Biochemist: How does a small protein cover exposed hydrocarbon while satisfying the acidic and basic groups around it? That is the problem at this site on an Enterobacteriaceae transposase.

The target sequence is: MSRKYLIRITELERLLSEQAEALRQKDQQLSLVEETEAFLRSALARAEEKIEEEEREIEHLRAQTEKMRRMLFGTRSEKLKREVEQAEAQLKQREQESDRYSGREDDPQVPRQLRQSRHRRPLPAHLRKRLARTVLIF

The starting minibinder is: MEELIRRVTRETRELAELVWQREVRLLRREYPGMPPDSPEFQDMAAEMREIITAAANAGIERITRRLRELDAQ

Computed backbone of the complex, before any changes:
């Protein structure tokens, strides 16, 4: 066998080995990304399911609260409504004596920017602890 | 490689948004008498978003670094 062909065959085998190793590393990289993507998609699906479940719980609680409110305040509300109507009638009678203030005391828009504060309240400790555990999924 | 990193980034941020929406619903459940547009509620929701986003970005950075280390081999 010609020495020229043996040298060329050896060089081609080396190049094939290098390409095979490069492909194996890219396959490993792709597998890691696919595993990461699958994990994130699974976490997204679980989060969506829990969000929907909590939405149903919130609506149920709201309906129960409204039902309880109607049972507790229905009769009481009518008595209060009557008392308020009586008080409003008496107040309206007195306002006819000193009426003209209301429209005039409309202040122009007074900018409160100098006293405005952008202080944020710190998150309550129990919410911060719960959130700290939740973000461990990242 | 860059397309893959962009996909991981996008999906992680989508998950972070869903996590924040969940925490906001839990917050409304714990404070049912507080209007959602009140400054108190919005402040808590905004702080929760900051914490969640920071954690998501840290996770993206870790994954991106690992991917680039593998690509450099």

Structural biologist: Its two helices offer nonpolar side chains flanked by charged ones. All structures and binding effects here are inferred by computation, not measured.

Biochemist: What happens to the binder with histidine in place of Leu15, glutamate in place of Arg25 and Ala56, and glutamine in place of Asp43?

Structural biologist: Predicted affinity decreases, and no reliable pose emerges. Originally, Leu15 and Ala56 touch target Phe138, and Arg25 pairs with target Glu55. Polar groups on that nonpolar patch and the reversed charge could both contribute.

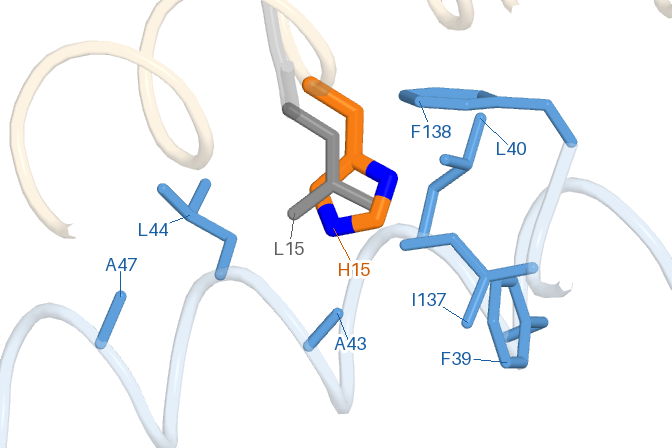
Histidine in place of Leu15 near target Leu44 and Phe138, with the old side chain gray, the new orange and target residues blue. The close-ups each come from a single predicted structure, whose polar contacts are dashed; the text follows the consensus of the predictions, so the two can differ.

Biochemist: And serine in place of Leu15, isoleucine in place of Glu23 and arginine in place of Glu30?

Structural biologist: The predicted effect is negative, with the binder's placement uncertain. Both glutamates originally pair with target Arg130, which isoleucine cannot do and arginine would probably repel. Serine also offers little nonpolar surface.

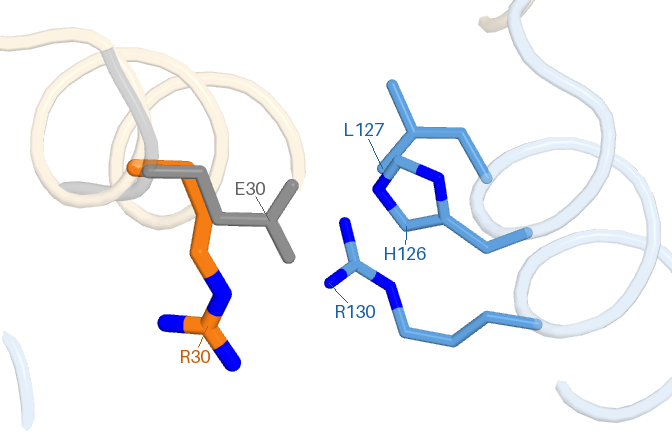
Arginine in place of Glu30, overlaid on the earlier pose, near target His126 and Arg130.

Biochemist: What about phenylalanine in place of Leu4, histidine in place of Leu15, tyrosine in place of Glu50 and threonine in place of Asp71?

Structural biologist: Predicted affinity is about unchanged. In a different pose, His15 still touches target Ile137 and Phe138, while the other three lose their partners, target Val33, Arg120 and Lys26. Histidine is therefore tolerable in some combinations.

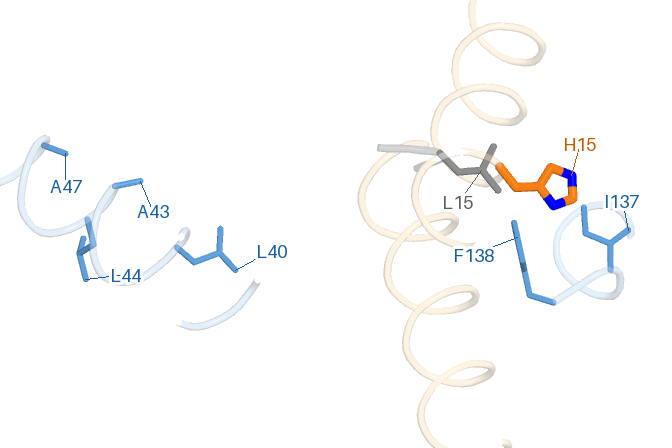
Histidine in place of Leu15, with target Leu44, Ile137 and Phe138.

Biochemist: Glutamine in place of Glu11, glutamate in place of Gln21 and tyrosine in place of Asp71?

Structural biologist: The predicted effect is neutral. The binder shifts, and Gln11 hydrogen-bonds to target Gln64, leaving both repulsion from target Glu37 and attraction to target Arg41. The new Glu21 approaches target Glu54, so benefits and costs may cancel.

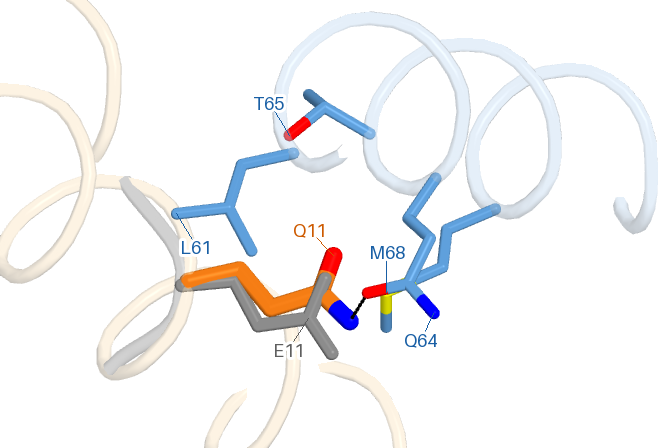
Glutamine in place of Glu11 near target Gln64, with the old binder overlaid on the new pose.

Biochemist: How about methionine in place of Leu15, phenylalanine in place of Tyr31 and tryptophan in place of Ile52?

Structural biologist: That gives a predicted loss, without a dependable pose. Ile52 sits against target Leu131, where tryptophan may be too bulky, but the substitutions in the first helix and the loop could matter too.

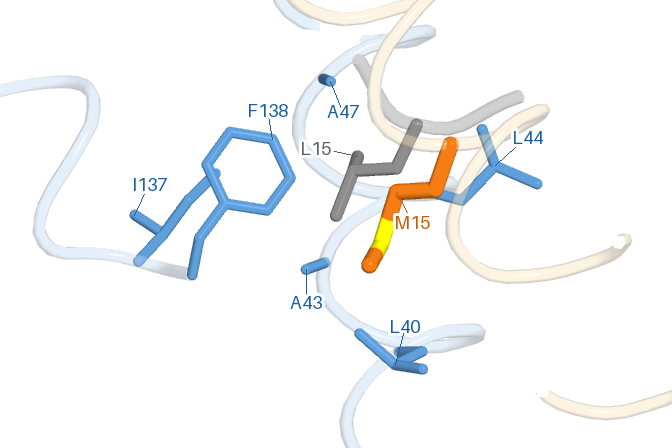
Methionine in place of Leu15, overlaid on the earlier pose, near target Leu44 and Phe138.

Biochemist: Glutamine in place of Glu30, isoleucine in place of Arg62 and methionine in place of Leu70?

Structural biologist: Predicted affinity decreases, and the arrangement is unresolved. Glutamine cannot keep Glu30's salt bridge to target Arg130, nor isoleucine Arg62's hydrogen bond to the backbone of target Phe138. Either might contribute.

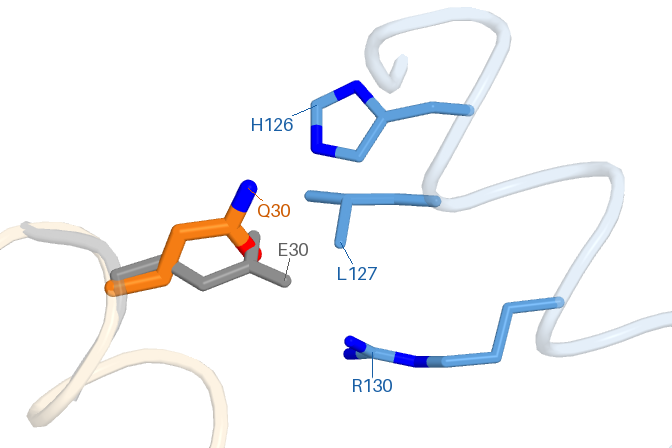
Glutamine in place of Glu30, overlaid on the earlier pose, near target His126 and Arg130.

Biochemist: What follows from tyrosine in place of Arg22, leucine in place of Arg25, isoleucine in place of Leu70 and glutamate in place of Asp71?

Structural biologist: Predicted affinity holds steady. In a shifted pose, Tyr22 and Leu25 exchange salt bridges with target Glu54 and Glu55 for packing against target Ile58 and Leu61, perhaps an even trade. The other two disengage.

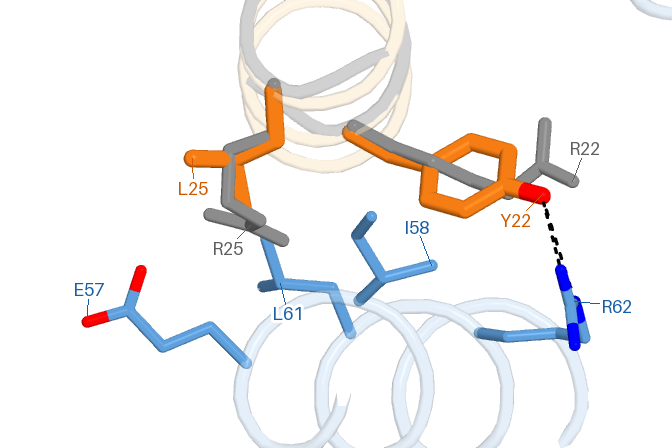
Tyrosine in place of Arg22 and leucine in place of Arg25 near target Ile58 and Leu61, with the old binder superimposed.

Biochemist: And isoleucine in place of Val19 and Leu70, leucine in place of Arg25 and serine in place of Asp37?

Structural biologist: There is little predicted change. The binder shifts, and Ile19 rests against target Ile137 and Phe138, which valine only grazes. Binder Ala16 loses its contact with that ring, however, possibly offsetting the extra packing.

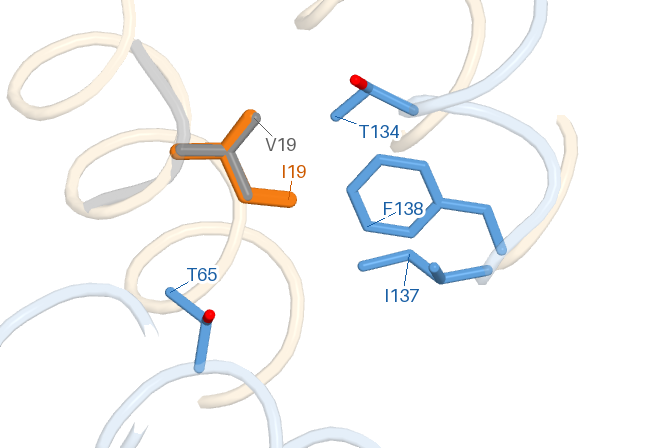
Isoleucine in place of Val19 near target Thr65, Ile137 and Phe138, with the old binder superimposed.

Biochemist: Glycine in place of Leu4, glutamate in place of Asp43 and phenylalanine in place of Ala56?

Structural biologist: The predicted effect is negative, leaving no trustworthy pose. Glycine removes the side chain touching target Val33 and may loosen the helix, while phenylalanine may crowd target Phe138.

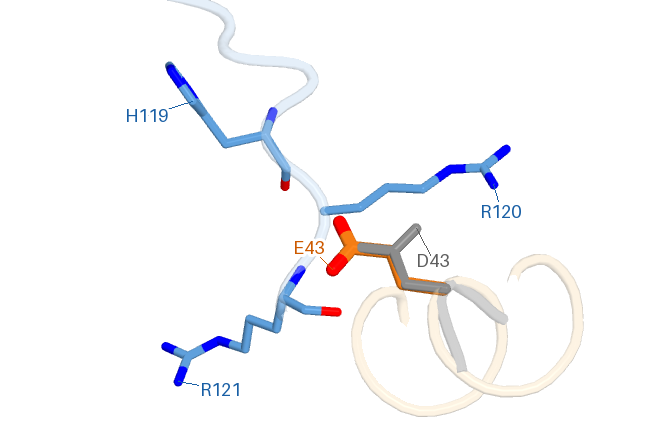
Glutamate in place of Asp43, overlaid on the earlier pose, near target Arg120.

Biochemist: What about lysine in place of Arg7, leucine in place of Glu23 and glycine in place of Ala55?

Structural biologist: A predicted loss follows, with no clear placement. Leucine cannot reproduce Glu23's salt bridge to target Arg130 or its hydrogen bond to target Thr134. Losing Ala55's methyl against target Val135 may also hurt.

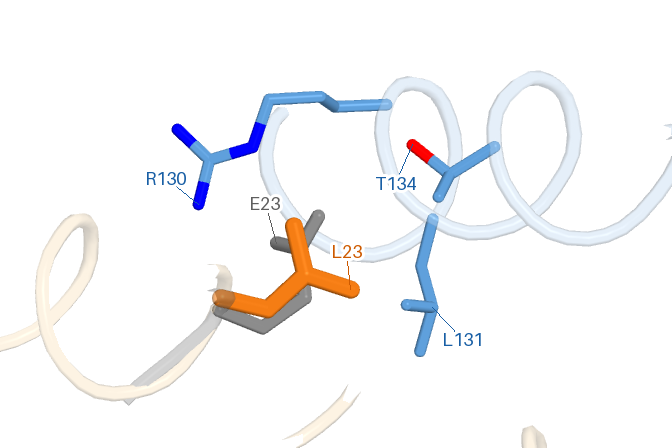
Leucine in place of Glu23, overlaid on the earlier pose, near target Arg130 and Thr134.

Biochemist: Asparagine in place of Glu11, glycine in place of Arg22 and tryptophan in place of Arg25?

Structural biologist: Predicted affinity stays roughly level. The pose moves, and these positions give up salt bridges to target Arg41, Glu54 and Glu55 without finding steady replacements. The contacts don't explain this tolerance.

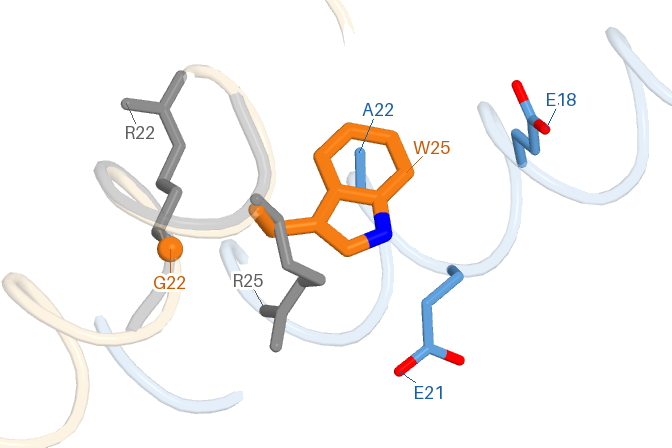
Tryptophan in place of Arg25 and glycine in place of Arg22, with target Glu18 and Glu21 and the old binder superimposed.

Biochemist: Leucine in place of Glu11, alanine in place of Arg28 and valine in place of Ala55?

Structural biologist: Predicted affinity decreases, so the starting sequence remains the best design so far. No convincing pose appears. Leucine cannot pair with target Arg41, and branched valine may fit poorly against target Val135, but neither cause is isolated.

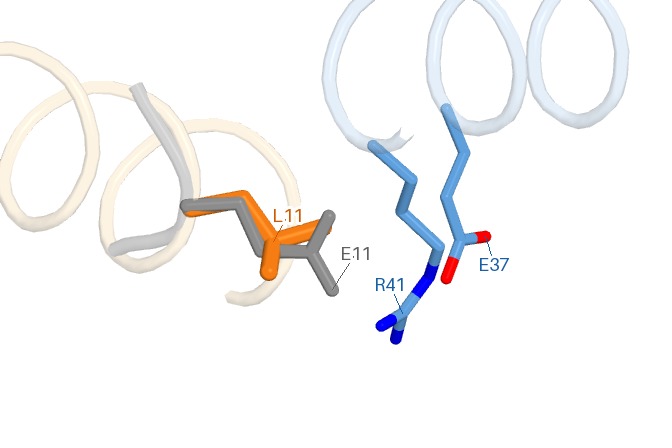
Leucine in place of Glu11, overlaid on the earlier pose, near target Glu37 and Arg41.

Biochemist: What about glycine in place of Arg22 and glutamine in place of Glu47, Met48 and Ile63?

Structural biologist: The predicted gain is large, and all four carry forward into the best design so far. As the pose shifts, Gln47 loses a salt bridge to target Arg128 but hydrogen-bonds to the backbone of target Arg121. Gln48 stays against target Leu131, position 63 moves from target Thr36 to Phe39, and Gly22 has no steady partner. Binder Val8 also gains contact with target Thr36. Better seating of the helices is plausible, though no single substitution earns the credit.

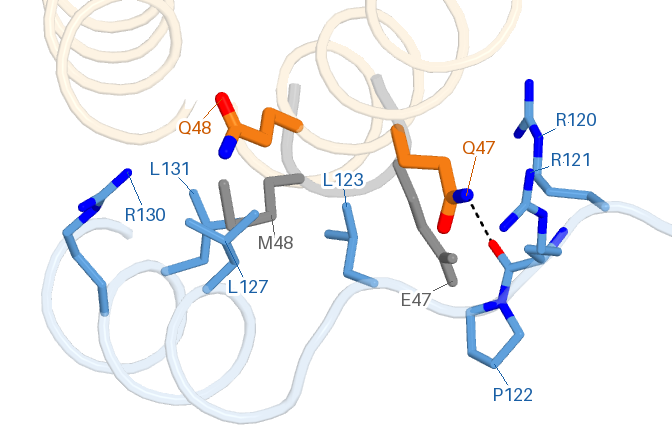
Glutamine in place of Glu47 and Met48, near target Arg121, Leu123 and Leu131.

Biochemist: From there, arginine in place of Glu40, glutamate in place of Gln47 and phenylalanine in place of Gly59?

Structural biologist: Predicted affinity increases, making this the best design so far. Where Gly59 scarcely reaches the target, Phe59 nestles among target Thr36, Phe39, Leu40 and Phe138, plausibly filling a nonpolar gap. The restored Glu47 hydrogen-bonds to the backbone of target Leu123, while Arg40 makes no lasting contact. All three are kept, with their separate contributions unknown.

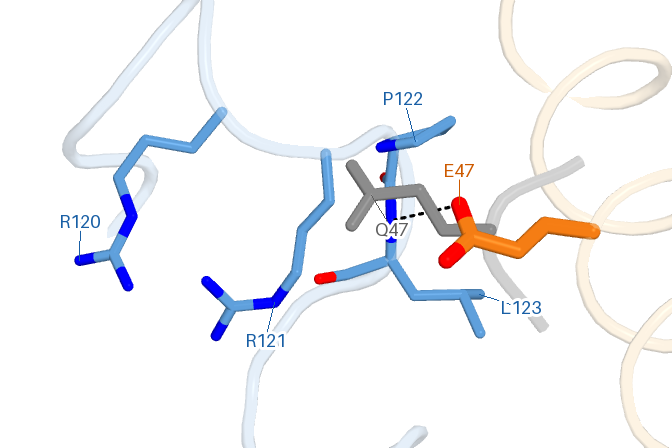
Glutamate in place of Gln47, near target Pro122 and Leu123.

Biochemist: And phenylalanine in place of Leu4, glutamine in place of Glu11 and lysine in place of Leu67?

Structural biologist: The predicted effect is negligible, and none is kept. Despite a shift, Phe4 and Lys67 still touch target Val33, but both lose target Gln29. Gln11 moves from target Glu37 to Leu40 and Leu44, perhaps compensating.

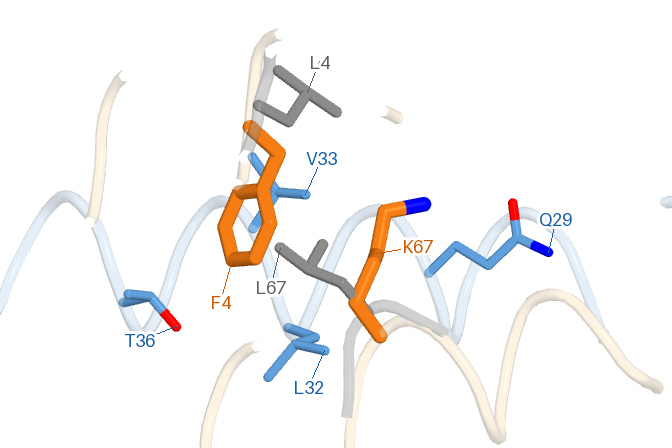
Lysine in place of Leu67 and phenylalanine in place of Leu4 near target Leu32 and Val33, with the old binder superimposed.

Biochemist: Glutamate in place of Leu26, Arg40 and Asp71?

Structural biologist: This trial brings a predicted loss. Leu26 lies against target Ile51, Glu54, Glu55 and Arg130, whereas Glu26, in a shifted pose, only brushes that arginine. A carboxylate probably suits those nonpolar and acidic neighbors poorly. Position 71 also loses its hydrogen bond to target Gln29.

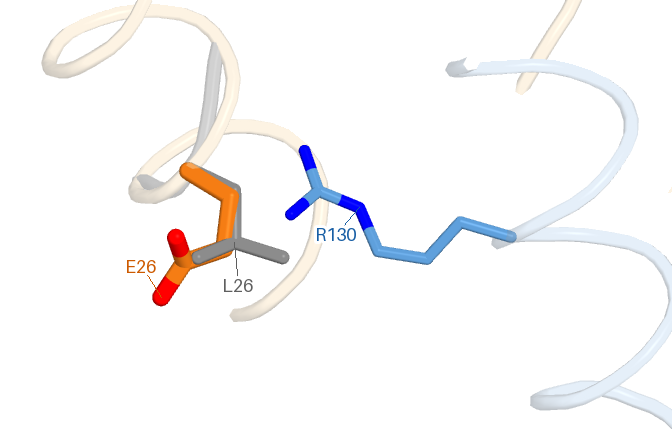
Glutamate in place of Leu26 near target Arg130, with the old binder superimposed.

Biochemist: Which design is best overall?

Structural biologist: The one carrying Gly22, Arg40, Gln48, Phe59 and Gln63, with a confidently modelled interface and a large predicted gain over the start.

Its sequence is: MEELIRRVTRETRELAELVWQGEVRLLRREYPGMPPDSPRFQDMAAEQREIITAAANAFIERQTRRLRELDAQ

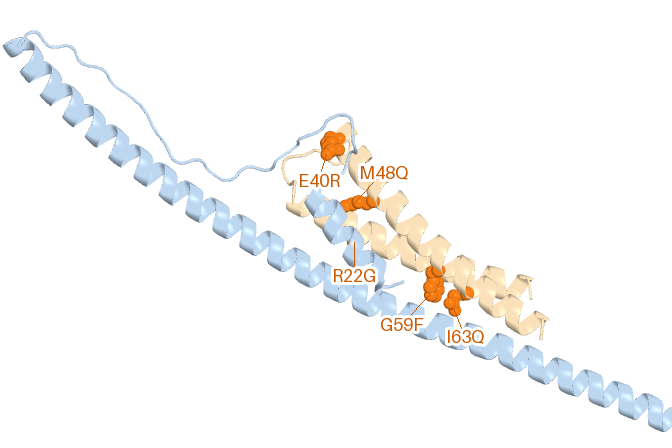
The whole final complex, with the target pale blue, the binder pale orange and side chains that differ from the start as orange spheres.

Biochemist: So what does this target want from a binder?

Structural biologist: The predictions favor a nonpolar center, with binder Leu15 and aromatic Phe59 against target Leu40 and Phe138, and small Ala55 and Ala56 alongside. Binder Leu4, Val8 and Leu67 cover target Val33, while Gln48, Ile51 and Ile52 cover target Leu131.

Around that, they favor matched polar groups: binder Glu23 and Glu30 for target Arg130, Arg29 for target Glu55 and Glu59, and Gln63 for target Thr36. Binder position 22 needs no side chain in this setting.

They argue against removing the acids at binder positions 23 and 30, putting an acid at 26, or replacing the alanines at 55 and 56. Each caution is an inference, because those substitutions always come with others.